Redesigning a nanobody against D-alanyl-D-alanine carboxypeptidase, swap by swap

The target is D-alanyl-D-alanine carboxypeptidase, a bacterial enzyme, shown here as the stretch that was modelled: SIVWVLDQIQQTAGWDRVKAIFATGNEGTLAGLYKNYNGKIFAKTGTLSNTVALSGYLFTKSGKQLIFSVMVNAHQTSAGNIRKALENFVTAVIEG

The starting binder is a nanobody, numbered, like the target, sequentially along the chain: EVQLVESGGGLVQAGGSLRLSCVASGITISTDFLAWYRQPPGNERDWVATIGDIITAYADSVKGRFTVSRDNAKNTLYLQMNSLEPEDTATYYCWDFDNKIWGQGTLVTVSS

Computed backbone of the complex, before any changes:
């Protein structure tokens, strides 16, 4: 699964490599998103045929490391609206 | 009262160094995720650095020049800024992710 692959990347290559590959708040493909969460999320976004994807690493309020992959069908709304909804979901998980 | 207070800002020549401090009161920050952000005049707030238990991360624009650290005994977050450039001119804020608190900011002006 994607989560297993992300885990193997972190375990094999370490956080220095994760930080080099994955965007954090308001950077790269996350521009305009996660502005106050720099360093709490390291993720890549993708858009495929009616699907918006976001996968990566989170550090929660208690300091726990989480690995996540989320895909949302974007048939009836813009990719931008979906990315904003994902931001709300992901930040709720970080705060949880 | 819970608050974060930044200090150490001032006027410095390009190429110089400053060390900023952010002292927490009313809370203990030793296990928190903490960050420095900065707001250049007339611009949006930009991320500078984040420190947690096992991770530190830096914006590309400051990597190699700035170092974030903390002293748990003093309940203080630090930002060591070396090789300062005029574009580093900004008000620097500390941020505690866990308690959702901003400091009041400290102004850094880098002159050429």
């Amino acid at each position: 699964s994607i989560v297993w692959v992300l885990d193997q990347i972190q375990q094999t290559a370490g956080w220095d490599r994760v930080k080099a590959i994955f965007a954090t708040g308001n950077e790269g493909t996350l521009a305009g998103l996660y502005k106050n969460y720099n360093g709490k999320i390291f993720a890549k976004t993708g858009t495929l045929s009616n699907t918006v994807a976001l996968s990566g690493y989170l550090f929660t309020k208690s300091g726990k490391q989480l690995i996540f992959s989320v895909m949302v069908n974007a048939h009836q709304t813009s990719a931008g609206n979906i990315r904003k909804a994902l931001e709300n979901f992901v930040t709720a998980v970080i705060e949880g | 009262e819970v608050q974060l207070v930044e200090s150490g800002g001032g006027l410095v020549q390009a190429g110089g160094s400053l060390r900023l401090s952010c002292v927490a009161s009313g809370i203990t920050i030793s296990t928190d995720f903490l960050a420095w952000y900065r707001q250049p005049p007339g611009n949006e707030r930009d991320w500078v650095a984040t420190i947690g238990d096992i991770i530190t991360a830096y914006a590309d624009s400051v990597k190699g020049r700035f170092t974030v650290s903390r002293d748990n005994a003093k309940n203080t977050l630090y930002l060591q800024m070396n090789s300062l450039e005029p574009e580093d001119t900004a008000t620097y804020y500390c941020w505690d992710f866990d308690n959702k608190i901003w400091g009041q900011g400290t102004l850094v002006t880098v002159s050429s």

Every structure and every change in binding described below was computed, not measured in a laboratory.

The first variant carried three swaps: F33L in CDR1, T56S in CDR2 and F97M in CDR3. It is predicted to bind much more weakly than the starting design, which stayed the parent sequence. In the parent, the binder's F33 lay against the target's K40 and F59, F97 covered N36, Y37 and K40, and the backbone of T56 hydrogen-bonded to K19. The model could not place the variant reliably, so its new contacts are unknown. All three swaps are fairly conservative, and the old contacts don't show which one did the damage.

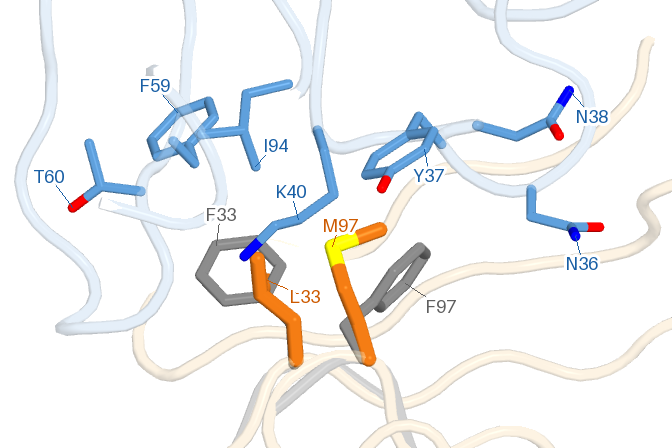
F33L and F97M, with the old side chains in gray, the new ones in orange and target residues including N36, Y37, K40 and F59 in blue, the variant laid onto the earlier design's pose. Each close-up shows one of several predicted models, with close polar atoms joined by dashes; the text counts only contacts that most of the models share.

Next came F33D in CDR1 plus G52I and A57I in CDR2. This variant is predicted to bind more tightly, so D33, I52 and I57 were all carried forward. D33 formed a salt bridge with the target's K40, where F33 had only packed. I52 reached F59, which G52 had not touched, and I57 covered K19 as well as F42. Elsewhere, the binder's W47 and W95 picked up K19 and N36, and its Y37 gained a hydrogen bond to the backbone of N38, while I54 let go of F59 and I55 let go of K19 and F42. A negative charge facing a lysine and more greasy surface in CDR2 probably both suit this site, but the swaps arrived together and can't be ranked.

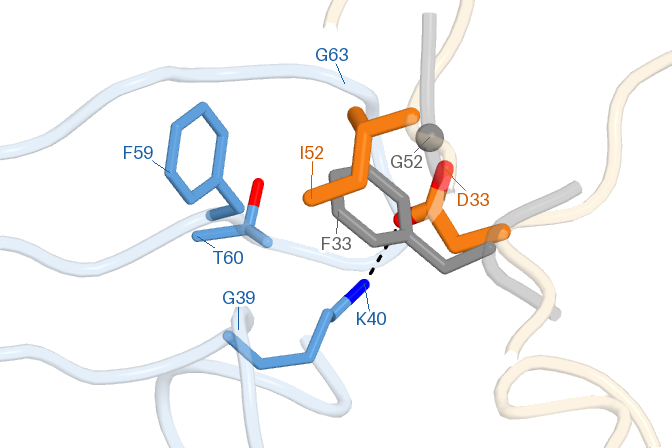
F33D and G52I near the target's K40 and F59.

The following variant combined D33E, I55Y and K100I. It is a much poorer predicted binder, and the parent sequence was kept. Before the change, D33 paired with the target's K40, I55 packed against W15 and F59, and K100 in CDR3 made a salt bridge with E95 and a hydrogen bond to the target's Y37. No dependable pose came back for the variant. K100I removes a positive charge that had faced an acid, which likely hurt, though the longer acid at 33 or the bulkier ring at 55 could be just as responsible.

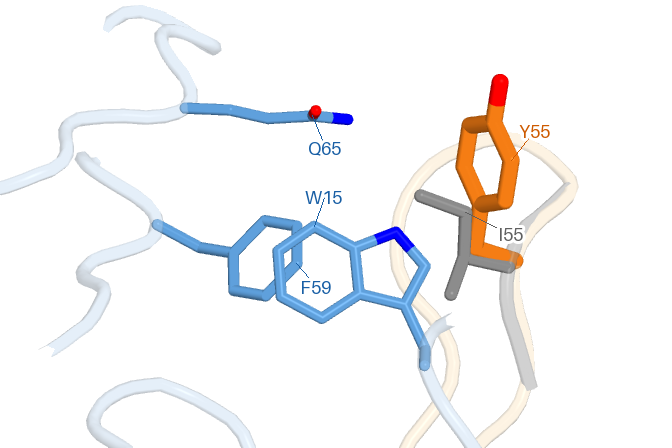
I55Y beside the target's W15, F59 and Q65, the variant laid onto the earlier design's pose.

I55L was then tried by itself. This swap is expected to hurt badly, and I55 stayed. The isoleucine sat in CDR2 against the target's W15 and F59, two aromatic residues. Leucine is just as greasy and has the same number of atoms, but it branches at a different point. The likeliest reading is that the pocket is sensitive to side-chain shape, although the model offered no reliable pose for L55 that would confirm it.

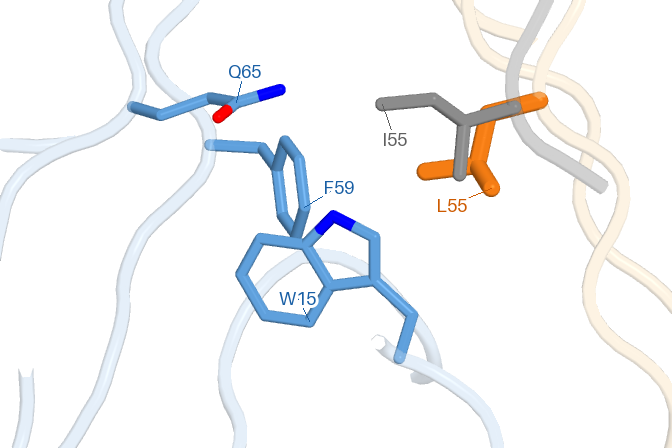
I55L beside the target's W15, F59 and Q65.

Another triple followed: I52G and I57A in CDR2, with F97Y in CDR3. Predicted binding fell sharply, and none of the three was kept. The first two swaps restored the starting residues, giving up the side chains that had packed on the target's F59 (from I52) and on K19 and F42 (from I57). F97Y kept the ring that had rested on the target's Y37 and K40 but added a polar hydroxyl. Lost greasy surface in CDR2 may explain much of the fall, but the variant had no trustworthy pose, and the share owed to Y97 can't be separated.

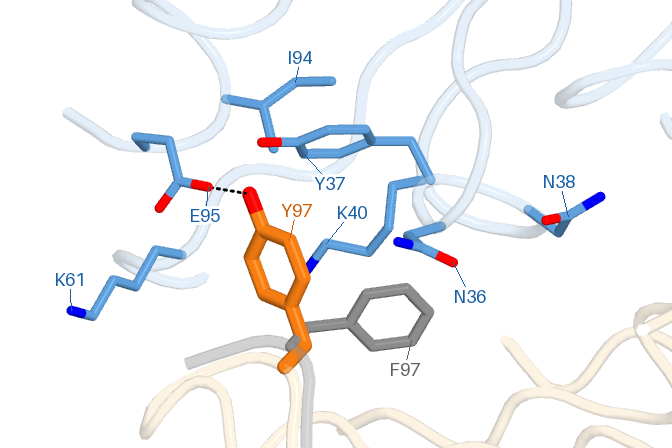
F97Y near target residues including N36, Y37, K40 and K61.

D33F, a single swap, put the starting design's phenylalanine back into CDR1. The variant is predicted to bind far more weakly than the parent sequence, so D33 remained. Here the model did show something specific: the binder settled in a different pose, with F33 packed on the target's L6, I9 and K44 instead of D33 bridging to K40. Phenylalanine carries no charge to pair with K40, and losing that attraction probably helped the binder drift from its original site.

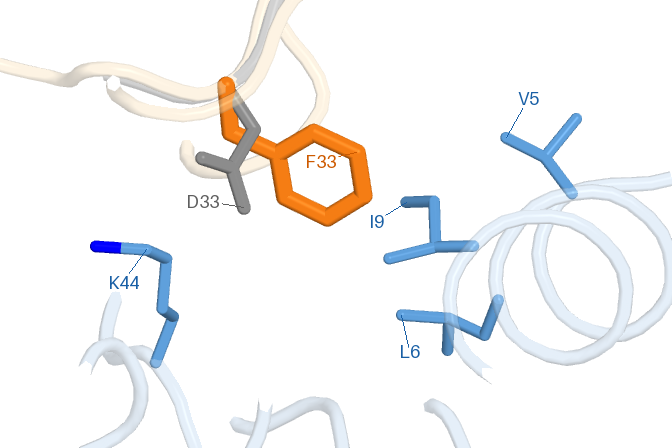
D33F near the target's V5, L6, I9 and K44, the old binder laid onto the new pose.

The next variant joined D33T, I52L and K100R. It too is a much poorer predicted binder, and the parent sequence did not change. D33T replaced the acid that had paired with the target's K40 with a neutral side chain. I52L altered the shape of the residue lying on F59, and K100R kept the positive charge opposite E95 on a larger head group. The missing charge at 33 fits the result seen with D33F, but with three swaps and no reliable pose, the other two can't be cleared.

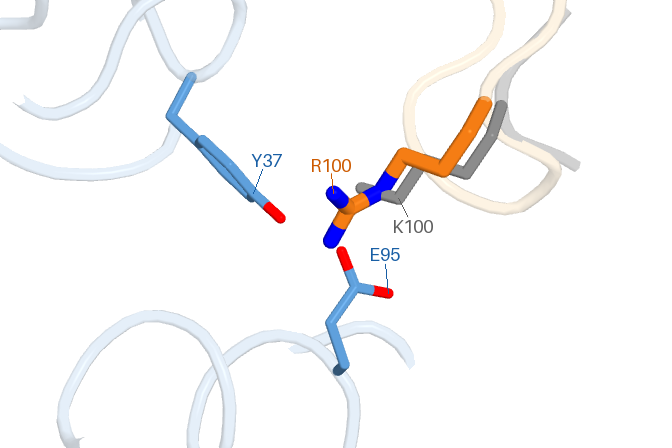
K100R near the target's Y37 and E95, the variant laid onto the earlier design's pose.

F97Q tested one CDR3 position alone. The swap is expected to hurt badly, and F97 was retained. The phenylalanine had packed against the target's Y37 and the side chain of K40. Glutamine is polar and has no ring, so it probably makes a poor replacement for that greasy contact. The model gave no settled position for Q97, so what it might touch instead is unknown.

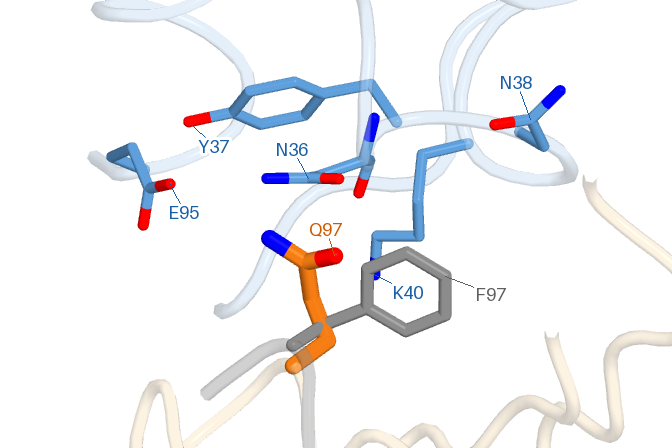
F97Q near target residues including N36, Y37, K40 and E95.

T50V, in CDR2, was also tested alone. Predicted binding became much weaker, and T50 stayed in place. The threonine side chain had hydrogen-bonded to the backbone of the target's N38 while packing on G39. Valine is nearly the same size but has a methyl group where threonine has its hydroxyl, so it cannot make that hydrogen bond. This is about as clean a comparison as a swap allows, and it suggests that the hydroxyl matters, even without a usable pose for the variant.

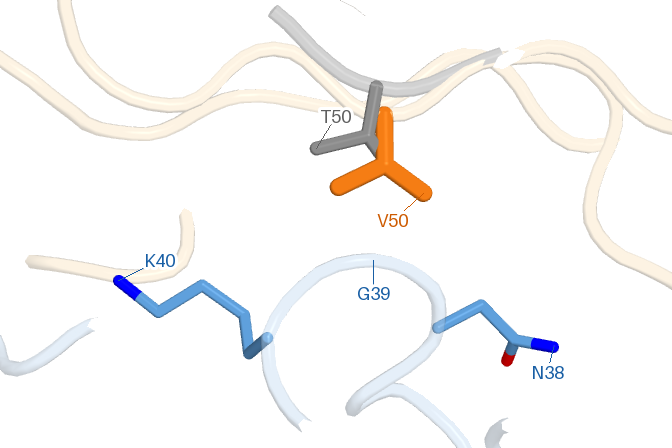
T50V near the target's N38, G39 and K40, the variant laid onto the earlier design's pose.

F97N returned to CDR3 with a shorter polar side chain. It is predicted to bind much more weakly, and F97 was kept again. Asparagine, like glutamine, offers an amide in place of the greasy surface that had covered the target's Y37 and K40. Polarity seems a plausible common fault, though once more the modelling produced no firm pose to inspect.

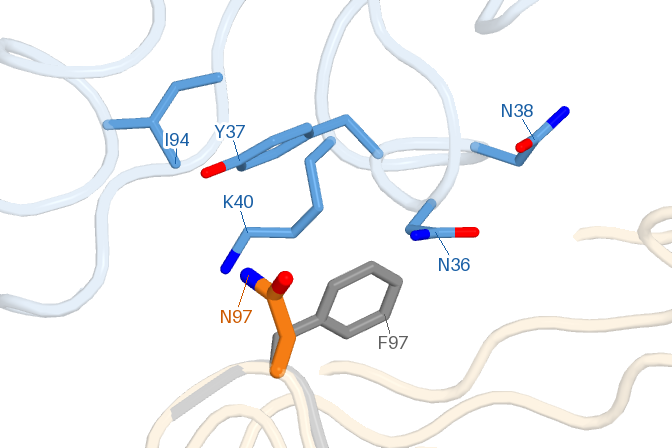
F97N near target residues including N36, Y37 and K40, the variant laid onto the earlier design's pose.

I55T, F97G and D98E were then combined. The variant is a far poorer predicted binder than the parent sequence, which was left as it was. Threonine is smaller and more polar than the isoleucine that had packed on the target's W15 and F59, and glycine has no side chain to replace F97 on Y37 and K40. D98E kept the negative charge near K61 but lengthened the side chain. The loss of greasy contact at 55 and 97 is the likelier cause, but the trio can't be untangled.

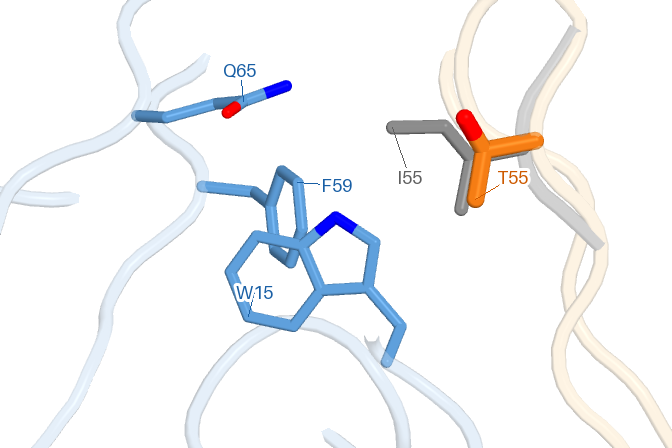
I55T beside the target's W15, F59 and Q65, the variant laid onto the earlier design's pose.

F97I was a single swap in CDR3. It is a better predicted binder, and I97 joined the parent sequence. The isoleucine still packed on the target's K40 but gave up the contact with Y37, while I57 in CDR2 newly touched G39. Position 97 apparently needs a greasy side chain more than it needs an aromatic one, which fits the poor showing of glutamine and asparagine. Why isoleucine should beat phenylalanine is not clear from the contacts.

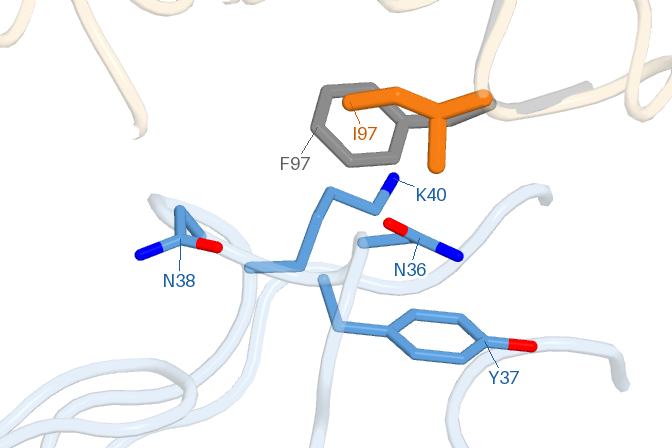
F97I near the target's N36, Y37, N38 and K40.

D98N changed the neighbouring CDR3 residue. Binding is predicted to be much weaker, so D98 was kept. The aspartate had packed on the target's K61, and its backbone had hydrogen-bonded to the same lysine. Asparagine is almost identical in size but neutral. Since a backbone bond does not depend directly on the side chain, the lost negative charge beside a lysine is the more natural suspect, though the variant's own pose was too uncertain to check.

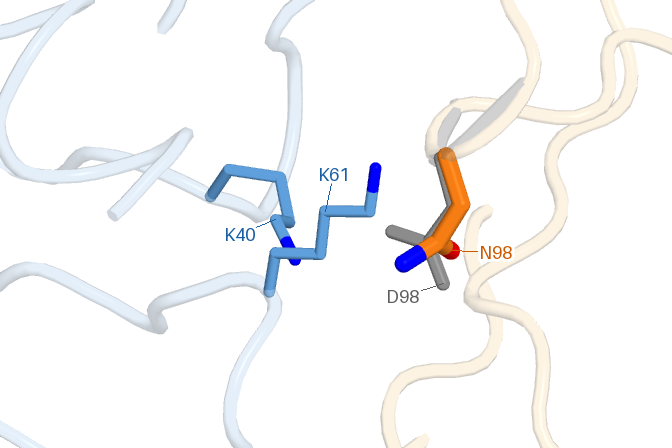
D98N near the target's K40 and K61, the variant laid onto the earlier design's pose.

I52V trimmed a single carbon from a CDR2 side chain. Even so, the variant is predicted to bind far more weakly, and I52 stayed. The isoleucine had packed on the target's F59. Valine is equally greasy but shorter, so it may not fill the space against that ring as well. So large a drop from so small a change is more than the contacts explain, and no dependable pose was available to help.

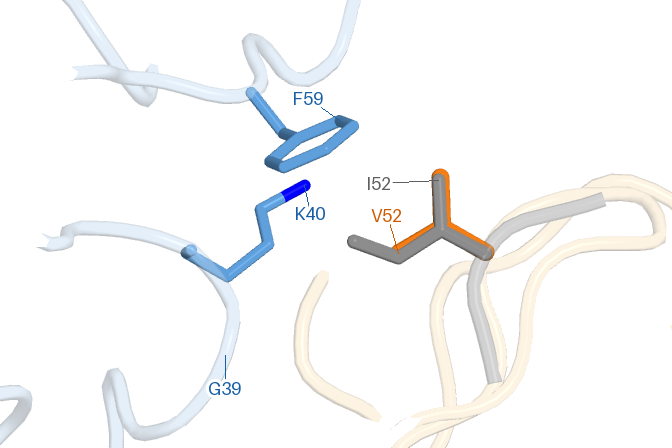
I52V near the target's G39, K40 and F59, the variant laid onto the earlier design's pose.

I54S, also in CDR2, replaced a greasy side chain with a small polar one. The variant is predicted to bind more tightly, and S54 was carried forward. Neither residue had a steady contact with the target, and the one recorded change was a loss, the hydrogen bond from K100 to the target's Y37. The contacts therefore don't account for the gain. One possibility is that a greasy side chain with no partner is better replaced by one that is comfortable in water.

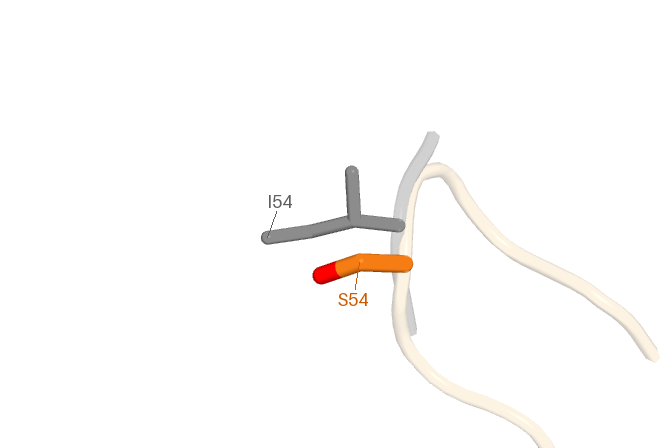
I54S, with no target residue close enough to be drawn.

I55A, I57A and I97F were tried together. This variant is a much poorer predicted binder, and the parent sequence held. A55 lost the target's W15 and F59 and made only slight contact with K19. A57 kept K19 but lost G39 and F42. F97 regained Y37 and kept K40. T56 gained a backbone hydrogen bond to K19, but the binder's Y37 lost its bond to the backbone of N38, W47 came off K19, and D33 no longer packed on K40. The shrunken CDR2 surface probably outweighed the gains, though the effect of each swap remains unknown.

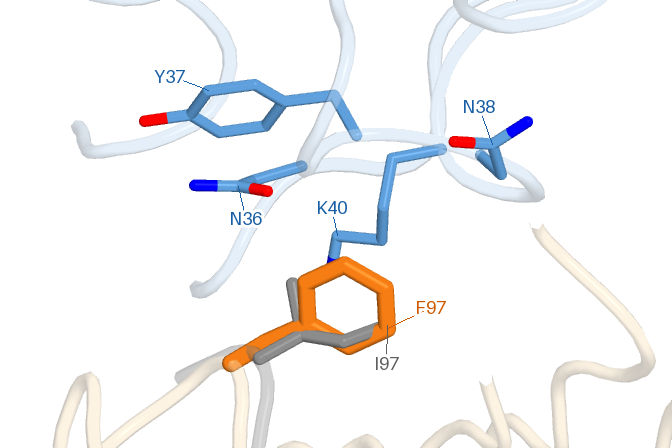
I97F near the target's N36, Y37, N38 and K40.

The best design overall is therefore the starting nanobody with F33D + G52I + I54S + A57I + F97I. It is predicted to bind much more tightly than the start, with moderate confidence in its modelled interface: EVQLVESGGGLVQAGGSLRLSCVASGITISTDDLAWYRQPPGNERDWVATIIDSITIYADSVKGRFTVSRDNAKNTLYLQMNSLEPEDTATYYCWDIDNKIWGQGTLVTVSS

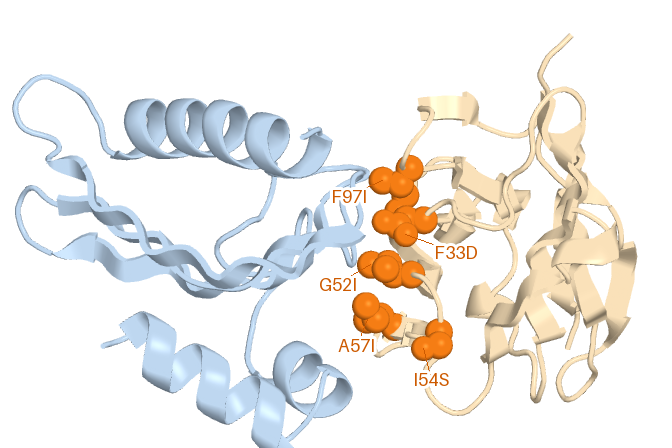
The whole final complex, with the target in pale blue, the binder in pale orange and the side chains that differ from the start as orange spheres.

Taken together, the predictions favor a binder that matches charge around the target's lysines and packs snugly against its aromatic residues. At 33, an aspartate facing K40 is favored, and returning to phenylalanine alone was costly. At 98, aspartate near K61 and K40 is preferred over its neutral twin. K100 faces E95, so a positive charge makes sense there, but it was only ever changed in company.

In CDR2, T50 should keep its hydroxyl for the backbone of N38. Isoleucine is favored at 55, against W15 and F59, and at 52, on F59; leucine at 55 and valine at 52 each hurt when tried alone. I57 covers K19, G39 and F42, but its value was never isolated. Position 97 favors a greasy side chain over K40, with isoleucine ahead of phenylalanine and polar amides best avoided. Position 54, which touches nothing, does better with serine than isoleucine.

The binder's Y37, E44 and W47 also line the modelled interface, around N38, K35 and K19, but were never altered, so the sensible course is to leave them alone. What the predictions warn against most clearly is removing a paired charge or hydroxyl, or assuming that one greasy side chain can stand in for another.